User: The target is a four helix bundle protein from Bacteroidota.

Target sequence: MTDQTRYKGFKDLQCWQEARILRQQITATAKKFPAEEKYLLQQQMIRAARSVTATIAEGYGRFTYADTRHFFIEARGSVAELLDHLTVAEDDQYLLSEQLTKLEVQCEKVFKLINGYISYLDNQRKGNMPANS

Starting minibinder: DLLDENGLSLEEFLAVLRDATQHEAHRPRQPGVSGAEESLRRVRRWAEELLRIARERRRRGLPVSAEDIDAAEELIAELDELIEEARRQ

This is the structural model for those sequences.
Amino acid sequence: MTDQTRYKGFKDLQCWQEARILRQQITATAKKFPAEEKYLLQQQMIRAARSVTATIAEGYGRFTYADTRHFFIEARGSVAELLDHLTVAEDDQYLLSEQLTKLEVQCEKVFKLINGYISYLDNQRKGNMPANS
Amino acid sequence: DLLDENGLSLEEFLAVLRDATQHEAHRPRQPGVSGAEESLRRVRRWAEELLRIARERRRRGLPVSAEDIDAAEELIAELDELIEEARRQ
């Protein structure tokens, strides 16, 4: 059980926590790519992974549902960008099939949580209740 | 249902609602913006619908974990506490 009085912020969000795990996995993986990728695929993947967590944190700090939603949409886009980068790593044979699958599963997990939160924000912005049916 | 509409498992959707609960309980507020009580009551309605769906699946013999039903019930209890706290402020 976390200390309820210590810090109540974006770090307590499950979507952020999963995005942090993704960031760590992507970073560790990308650093093993050949040296010629250091300022190409490696840099692009690490930048995108860092953007997911940073953008969630920024959206968390916004006052309106619309502003928060905007940043969560951007974070979702960065996860999609990572999925594309993984296809490049696959094409160039930098990853074993098992490694690739593990990263794709984590991307999909983060994508689902962000997308679900966007859906929640849409309903809060409109004041809608969940459908009764 | 809510799960089908969002492409989420019960566990995944509960994670979304726990994030929403945490965010709404601590969201910075400005004049003219919905208060914490109102926002938390809307999250509670989502949690109630998820619990209704989970219990219906269990009644019909469809796969649903007891842990997820317990988690939904716990979230609603937490929301009730937070809503009461927000009313006093």

All structures and binding outcomes here are computed, not measured.

The first round is Glu12Ser. Glu12, in the binder's second helix, forms a salt bridge with target Lys112. Is my colleague right to expect weaker binding than the starting design's?

Reply: Yes, predicted binding weakens. Ser12 only grazes target Leu113, and is probably too short and uncharged to replace the bridge. The start remains the baseline, the best design so far.

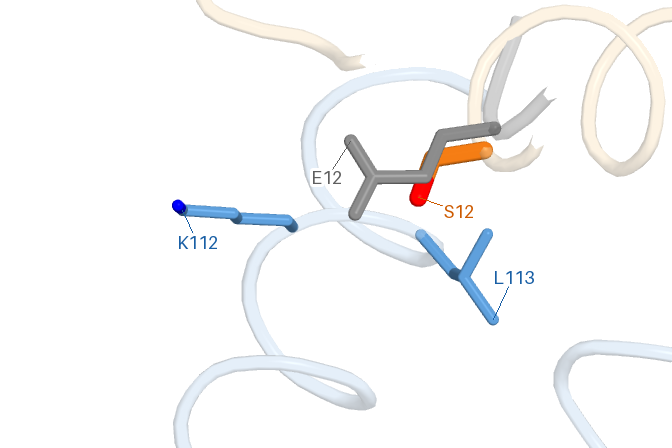
Glu12Ser near target Lys112 and Leu113, with the old side chain gray, the new orange and target residues blue. These views use one predicted model apiece and draw its polar contacts as dashes; the text follows the consensus of the predictions, so the two can differ.

User: Next is Gln22Leu+His23Tyr+Ser65Ala. In helix 2, Gln22 hydrogen-bonds to target Gly9 and Tyr60, and His23 to Tyr60 and Tyr117. Loop residue Ser65 has no lasting contact. Stronger than the baseline, or weaker?

Reply: Neither; predicted binding is equivalent. Leu22 rests on target Asp12 and Leu13, while Tyr23 lies among Tyr60, Tyr65 and Tyr117 and bonds to Thr68. New contacts may offset the lost hydrogen bonds.

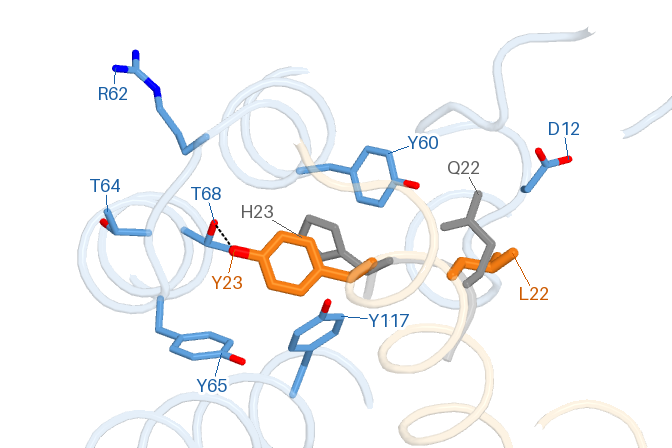
Gln22Leu and His23Tyr with target Asp12, Tyr60, Thr68 and Tyr117.

User: Binder loop residue Gln30 touches target Phe63. In helix 3, Arg45 touches target Met129 and Glu49 skims the tail beyond it. Does Gln30Tyr+Arg45Leu+Glu49Phe strengthen binding?

Reply: No, modelled binding matches the baseline. Tyr30 keeps target Phe63, and Leu45 and Phe49 reach Pro130. Binder Val16, Arg42 and Trp46 each lose a contact, perhaps cancelling any gain.

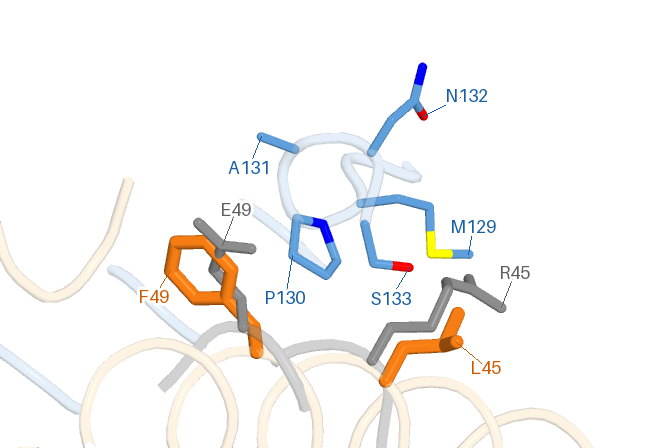
Arg45Leu and Glu49Phe beside target Met129 and Pro130.

User: Leu2 in helix 1, Arg27 in a loop and Val43 in helix 3 touch target Pro130, Tyr65 and Tyr120, respectively. Tell me whether Leu2Lys+Arg27Gln+Val43Ile affects binding.

Reply: It seems to: predicted binding weakens. Ile43 keeps target Tyr120, but Lys2 and Gln27 lose their partners, and binder Glu12 loses its salt bridge. Any of these could contribute.

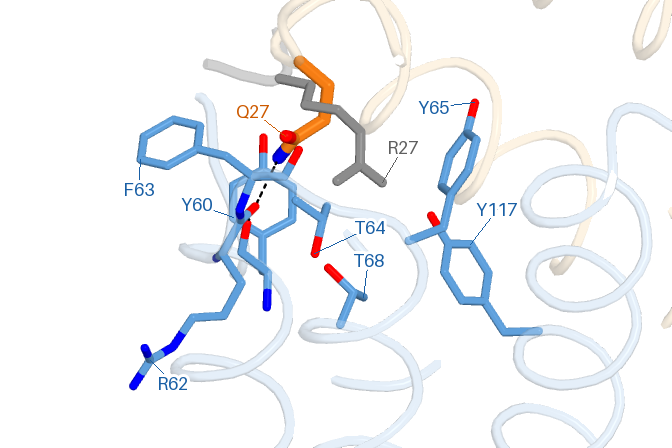
Arg27Gln near target Tyr60, Arg62 and Tyr65.

User: Binder Gly7 (loop) grazes target Lys112, Ala15 (helix 2) Gln14 and Leu113, and Arg52 (helix 3) the tail. My colleague expects Gly7Val+Ala15Asn+Arg52Lys to bind more poorly. Is that so?

Reply: Yes, according to the prediction. Asn15 settles against target Gln14, but binder Asn6 loses its hydrogen bond to target Ser119. Valine might strain a loop that suited flexible glycine, though no substitution is isolated.

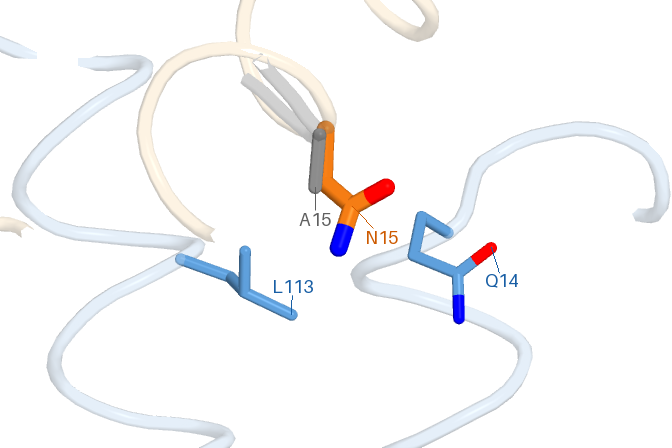
Ala15Asn beside target Gln14 and Leu113.

User: Ala15Ser+Ala20Asn+Arg52Phe changes two of those light contacts, plus helix 2's Ala20, which sits against target Tyr120. Stronger or weaker?

Reply: Much weaker in the prediction, with no reliable bound arrangement. Polar asparagine may fit badly against the target's ring, but the cause is unresolved.

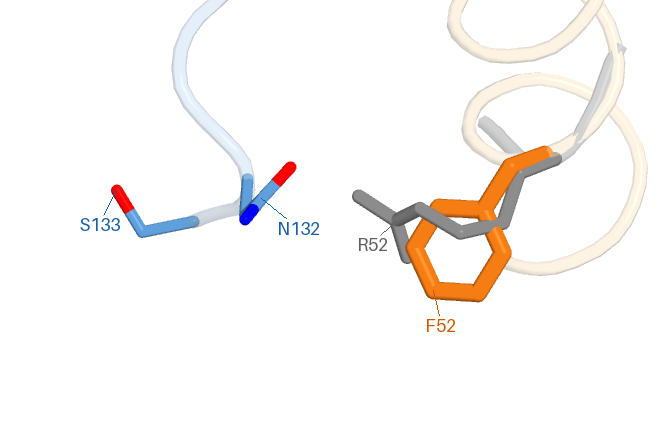
Arg52Phe overlaid on the earlier pose, near target Asn132 and Ser133.

User: In helix 2, Arg18 brushes target Gln14, and Gln22 contacts Gly9, Asp12 and Tyr60. Ala72, in helix 4, has no stable contact. Does Arg18Gln+Gln22Ala+Ala72Leu bring stronger binding?

Reply: Yes, stronger binding is predicted, and this becomes the baseline. Gln18 hydrogen-bonds to target Gln14, and binder Ala22, Ala25 and His26 meet target Tyr7, possibly because alanine leaves room. Leu72 stays off the interface. The credit cannot be divided.

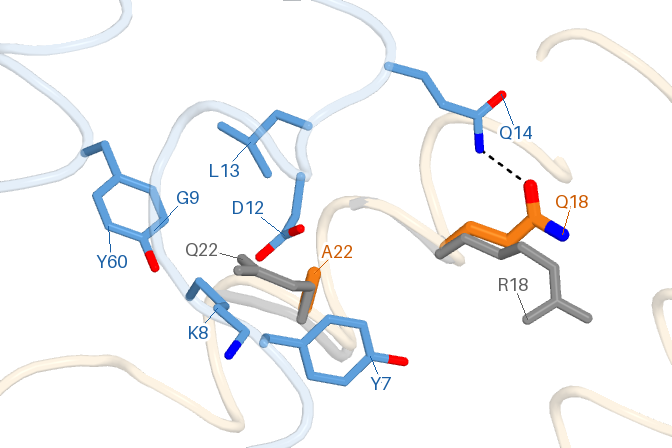
Arg18Gln and Gln22Ala with target Tyr7, Gln14 and Tyr60.

User: Glu24, in helix 2, packs against and hydrogen-bonds to target Tyr65 and Tyr120. Does Glu24Tyr affect binding?

Reply: It seems to: computed binding weakens. Tyr24 barely reaches target Tyr65, and binder Ala22 and Ala25 leave target Tyr7. The ring probably cannot fit where glutamate bridged both tyrosines.

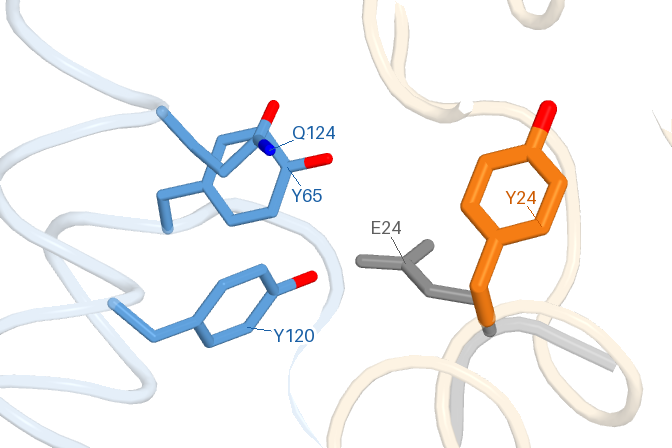
Glu24Tyr with target Tyr65, Tyr120 and Gln124.

User: Ser39, in helix 3, hydrogen-bonds to target Tyr65. Is my colleague right that Ser39Ala binds more poorly?

Reply: No, predicted binding is comparable. Ala39 makes a backbone hydrogen bond to target Gln124, and the hydroxyl appears dispensable. The baseline stays.

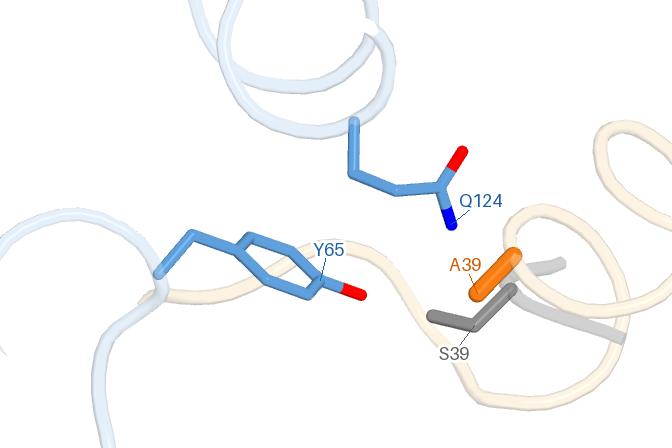
Ser39Ala with target Tyr65 and Gln124.

User: Binder Ala20 rests on target Tyr120. Is Ala20Val a stronger binder or a weaker one?

Reply: Neither, in the model. Val20 touches both target Tyr117 and Tyr120, but binder Glu24 loses its hydrogen bonds to target Tyr65 and Tyr120. Extra nonpolar packing may compensate.

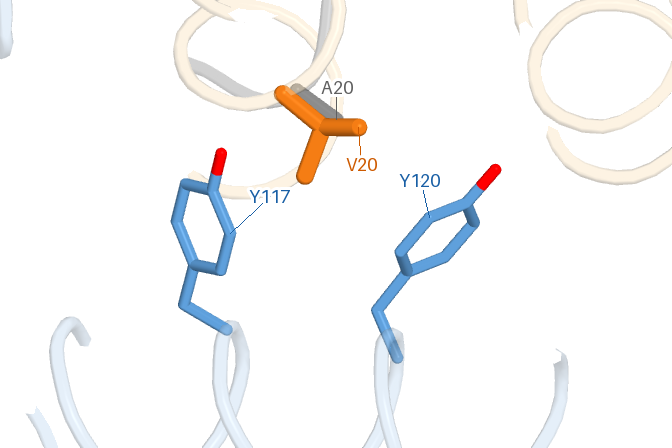
Ala20Val beside target Tyr117 and Tyr120.

User: Binder Glu12 pairs with target Lys112, while loop residues Arg27 and Pro28 lie on target Tyr65 and Phe63. Does Glu12Arg+Arg27Glu+Pro28Phe strengthen binding?

Reply: No, predicted binding falls sharply, and no credible complex emerges. Arg12 would face a like charge, and losing proline may loosen the loop, but the effects are inseparable.

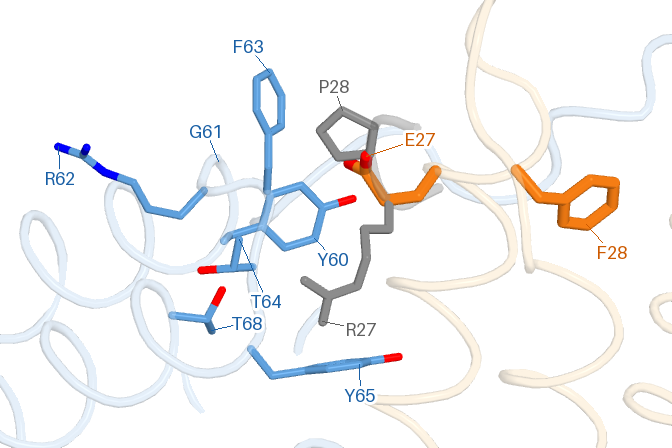
Arg27Glu and Pro28Phe overlaid on the earlier pose, near target Phe63 and Tyr65.

User: The baseline's Ala22 touches target Tyr7. Tell me whether Ala22Phe affects binding.

Reply: It seems to: predicted binding improves, making this the baseline. Phe22 lies against target Lys8, Gly9, Asp12 and Tyr60, and this broad packing probably outweighs the lost Tyr7 contacts. Binder Glu24 and Arg27 also gain hydrogen bonds to target Gln124 and the Phe63 backbone.

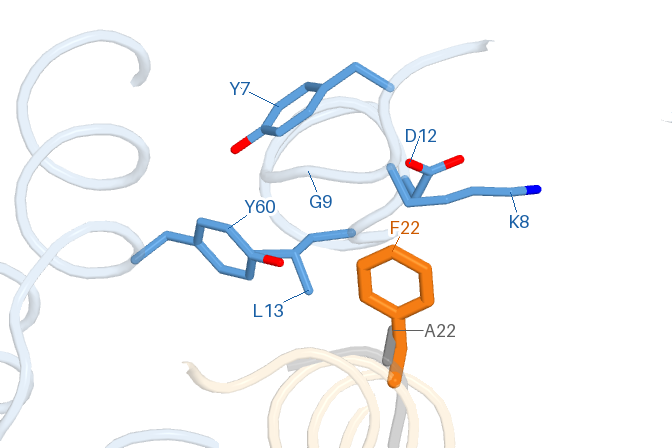
Ala22Phe among target Tyr7, Lys8, Gly9, Asp12 and Tyr60.

User: Arg42, in helix 3, hydrogen-bonds to target Gln124 and touches Gly127. My colleague thinks Arg42Ile binds more poorly. True?

Reply: Yes, in the prediction. Ile42 still touches target Gln124, but its side chain cannot hydrogen-bond, and binder Glu24 loses its bond there too. Arginine's reach and polar tip likely support this network.

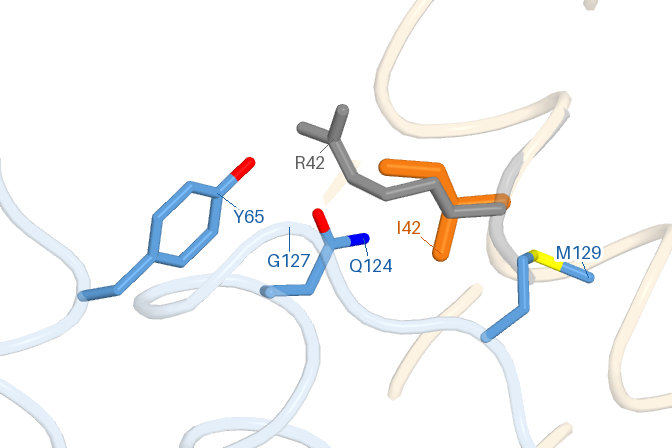
Arg42Ile near target Gln124 and Gly127.

User: Binder Phe22 covers the patch by target Tyr60, Val43 touches Tyr120, and Arg45 touches Met129. Is Phe22Met+Val43Tyr+Arg45Tyr stronger or weaker?

Reply: Far weaker, as modelled. Met22 stays on its patch, but neither new tyrosine holds a contact. Binder Glu24 loses target Tyr120, and the Lys112 salt bridge disappears. Tyr43 may be too bulky, though it is not tested alone.

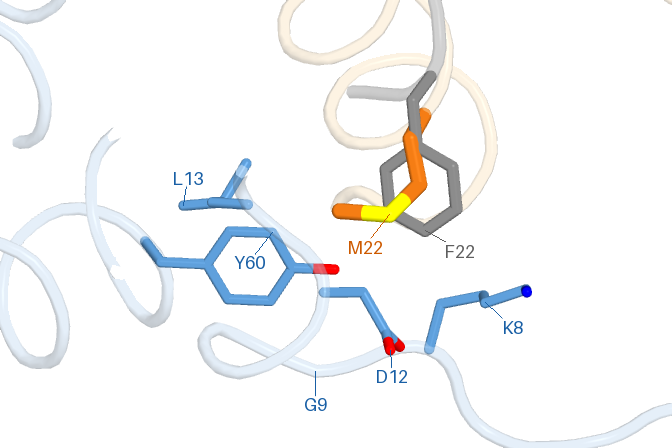
Phe22Met with target Lys8, Asp12, Leu13 and Tyr60.

User: Does Arg45Ser alone, at that contact with target Met129, bring stronger binding?

Reply: No, predicted binding matches the baseline. Ser45 makes no lasting contact, suggesting that this one contributes little.

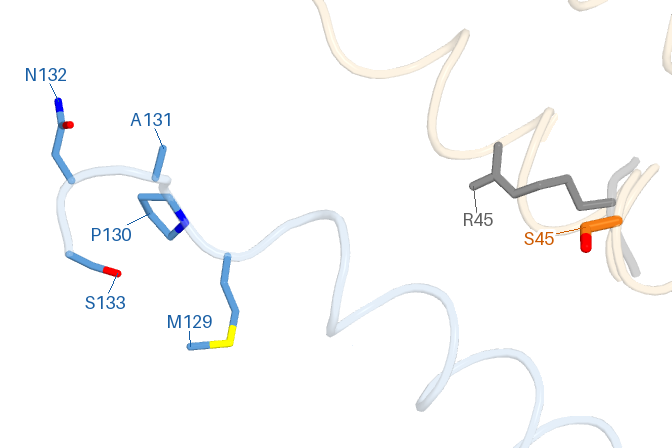
Arg45Ser near target Met129 and Pro130.

User: In helix 2, Ala15 skims target Gln14 and Leu113, Val16 sits on Leu113 and Gly116, and Phe22 on the Tyr60 patch. Does Ala15Gln+Val16His+Phe22Asn affect binding?

Reply: It seems to: predicted binding is much weaker, with no dependable placement on the target. Polar replacements probably spoil the packing at binder positions 16 and 22, though individual effects are unknown.

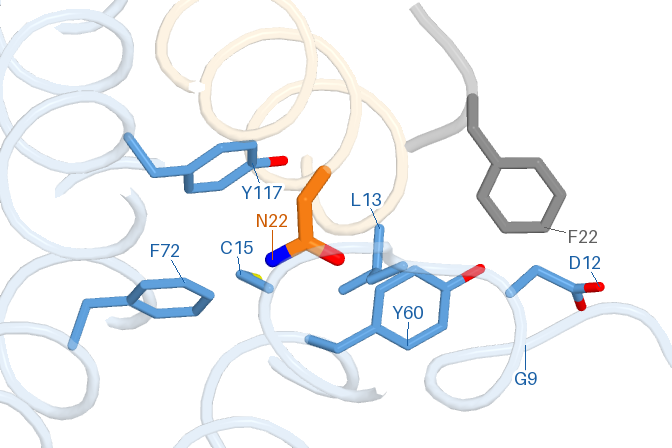
Phe22Asn overlaid on the earlier pose, near target Gly9, Asp12 and Tyr60.

User: Which design is best overall, and what does this target want?

Reply: The best carries Arg18Gln+Gln22Phe+Ala72Leu relative to the start. It is predicted to bind more strongly, with a confidently modelled interface.

Final sequence: DLLDENGLSLEEFLAVLQDATFHEAHRPRQPGVSGAEESLRRVRRWAEELLRIARERRRRGLPVSAEDIDALEELIAELDELIEEARRQ

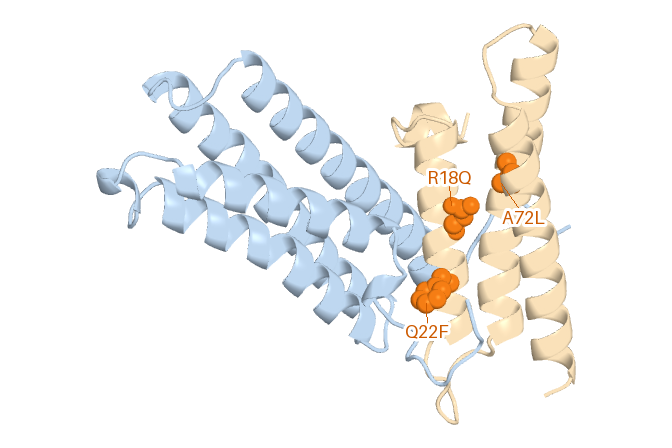
The final complex, target pale blue and binder pale orange, with side chains changed from the start as orange spheres.

The predictions favor a second helix that combines packing with well-placed polar groups. The clearest gain is phenylalanine over alanine at binder position 22, against target Lys8, Gly9, Asp12 and Tyr60. Single substitutions also support keeping acidic Glu12 opposite target Lys112, Glu24 between target Tyr65 and Tyr120, and long, polar Arg42 at target Gln124.

Less certainly, they favor compact nonpolar residues at binder positions 16, 20 and 43, and Gln18 facing target Gln14. Binder Asp19, His23 and Trp46 also line the interface, at target Gln14, Tyr117 and Tyr120 respectively, but their individual worth is untested.

Binder positions 39 and 45 tolerate small side chains, and extra hydrophobic contact with the target's tail shows no predicted benefit. The predictions argue against removing the salt bridge, placing tyrosine at 24 or isoleucine at 42, and, more tentatively, adding polar groups or large rings where small nonpolar residues meet the target's helices.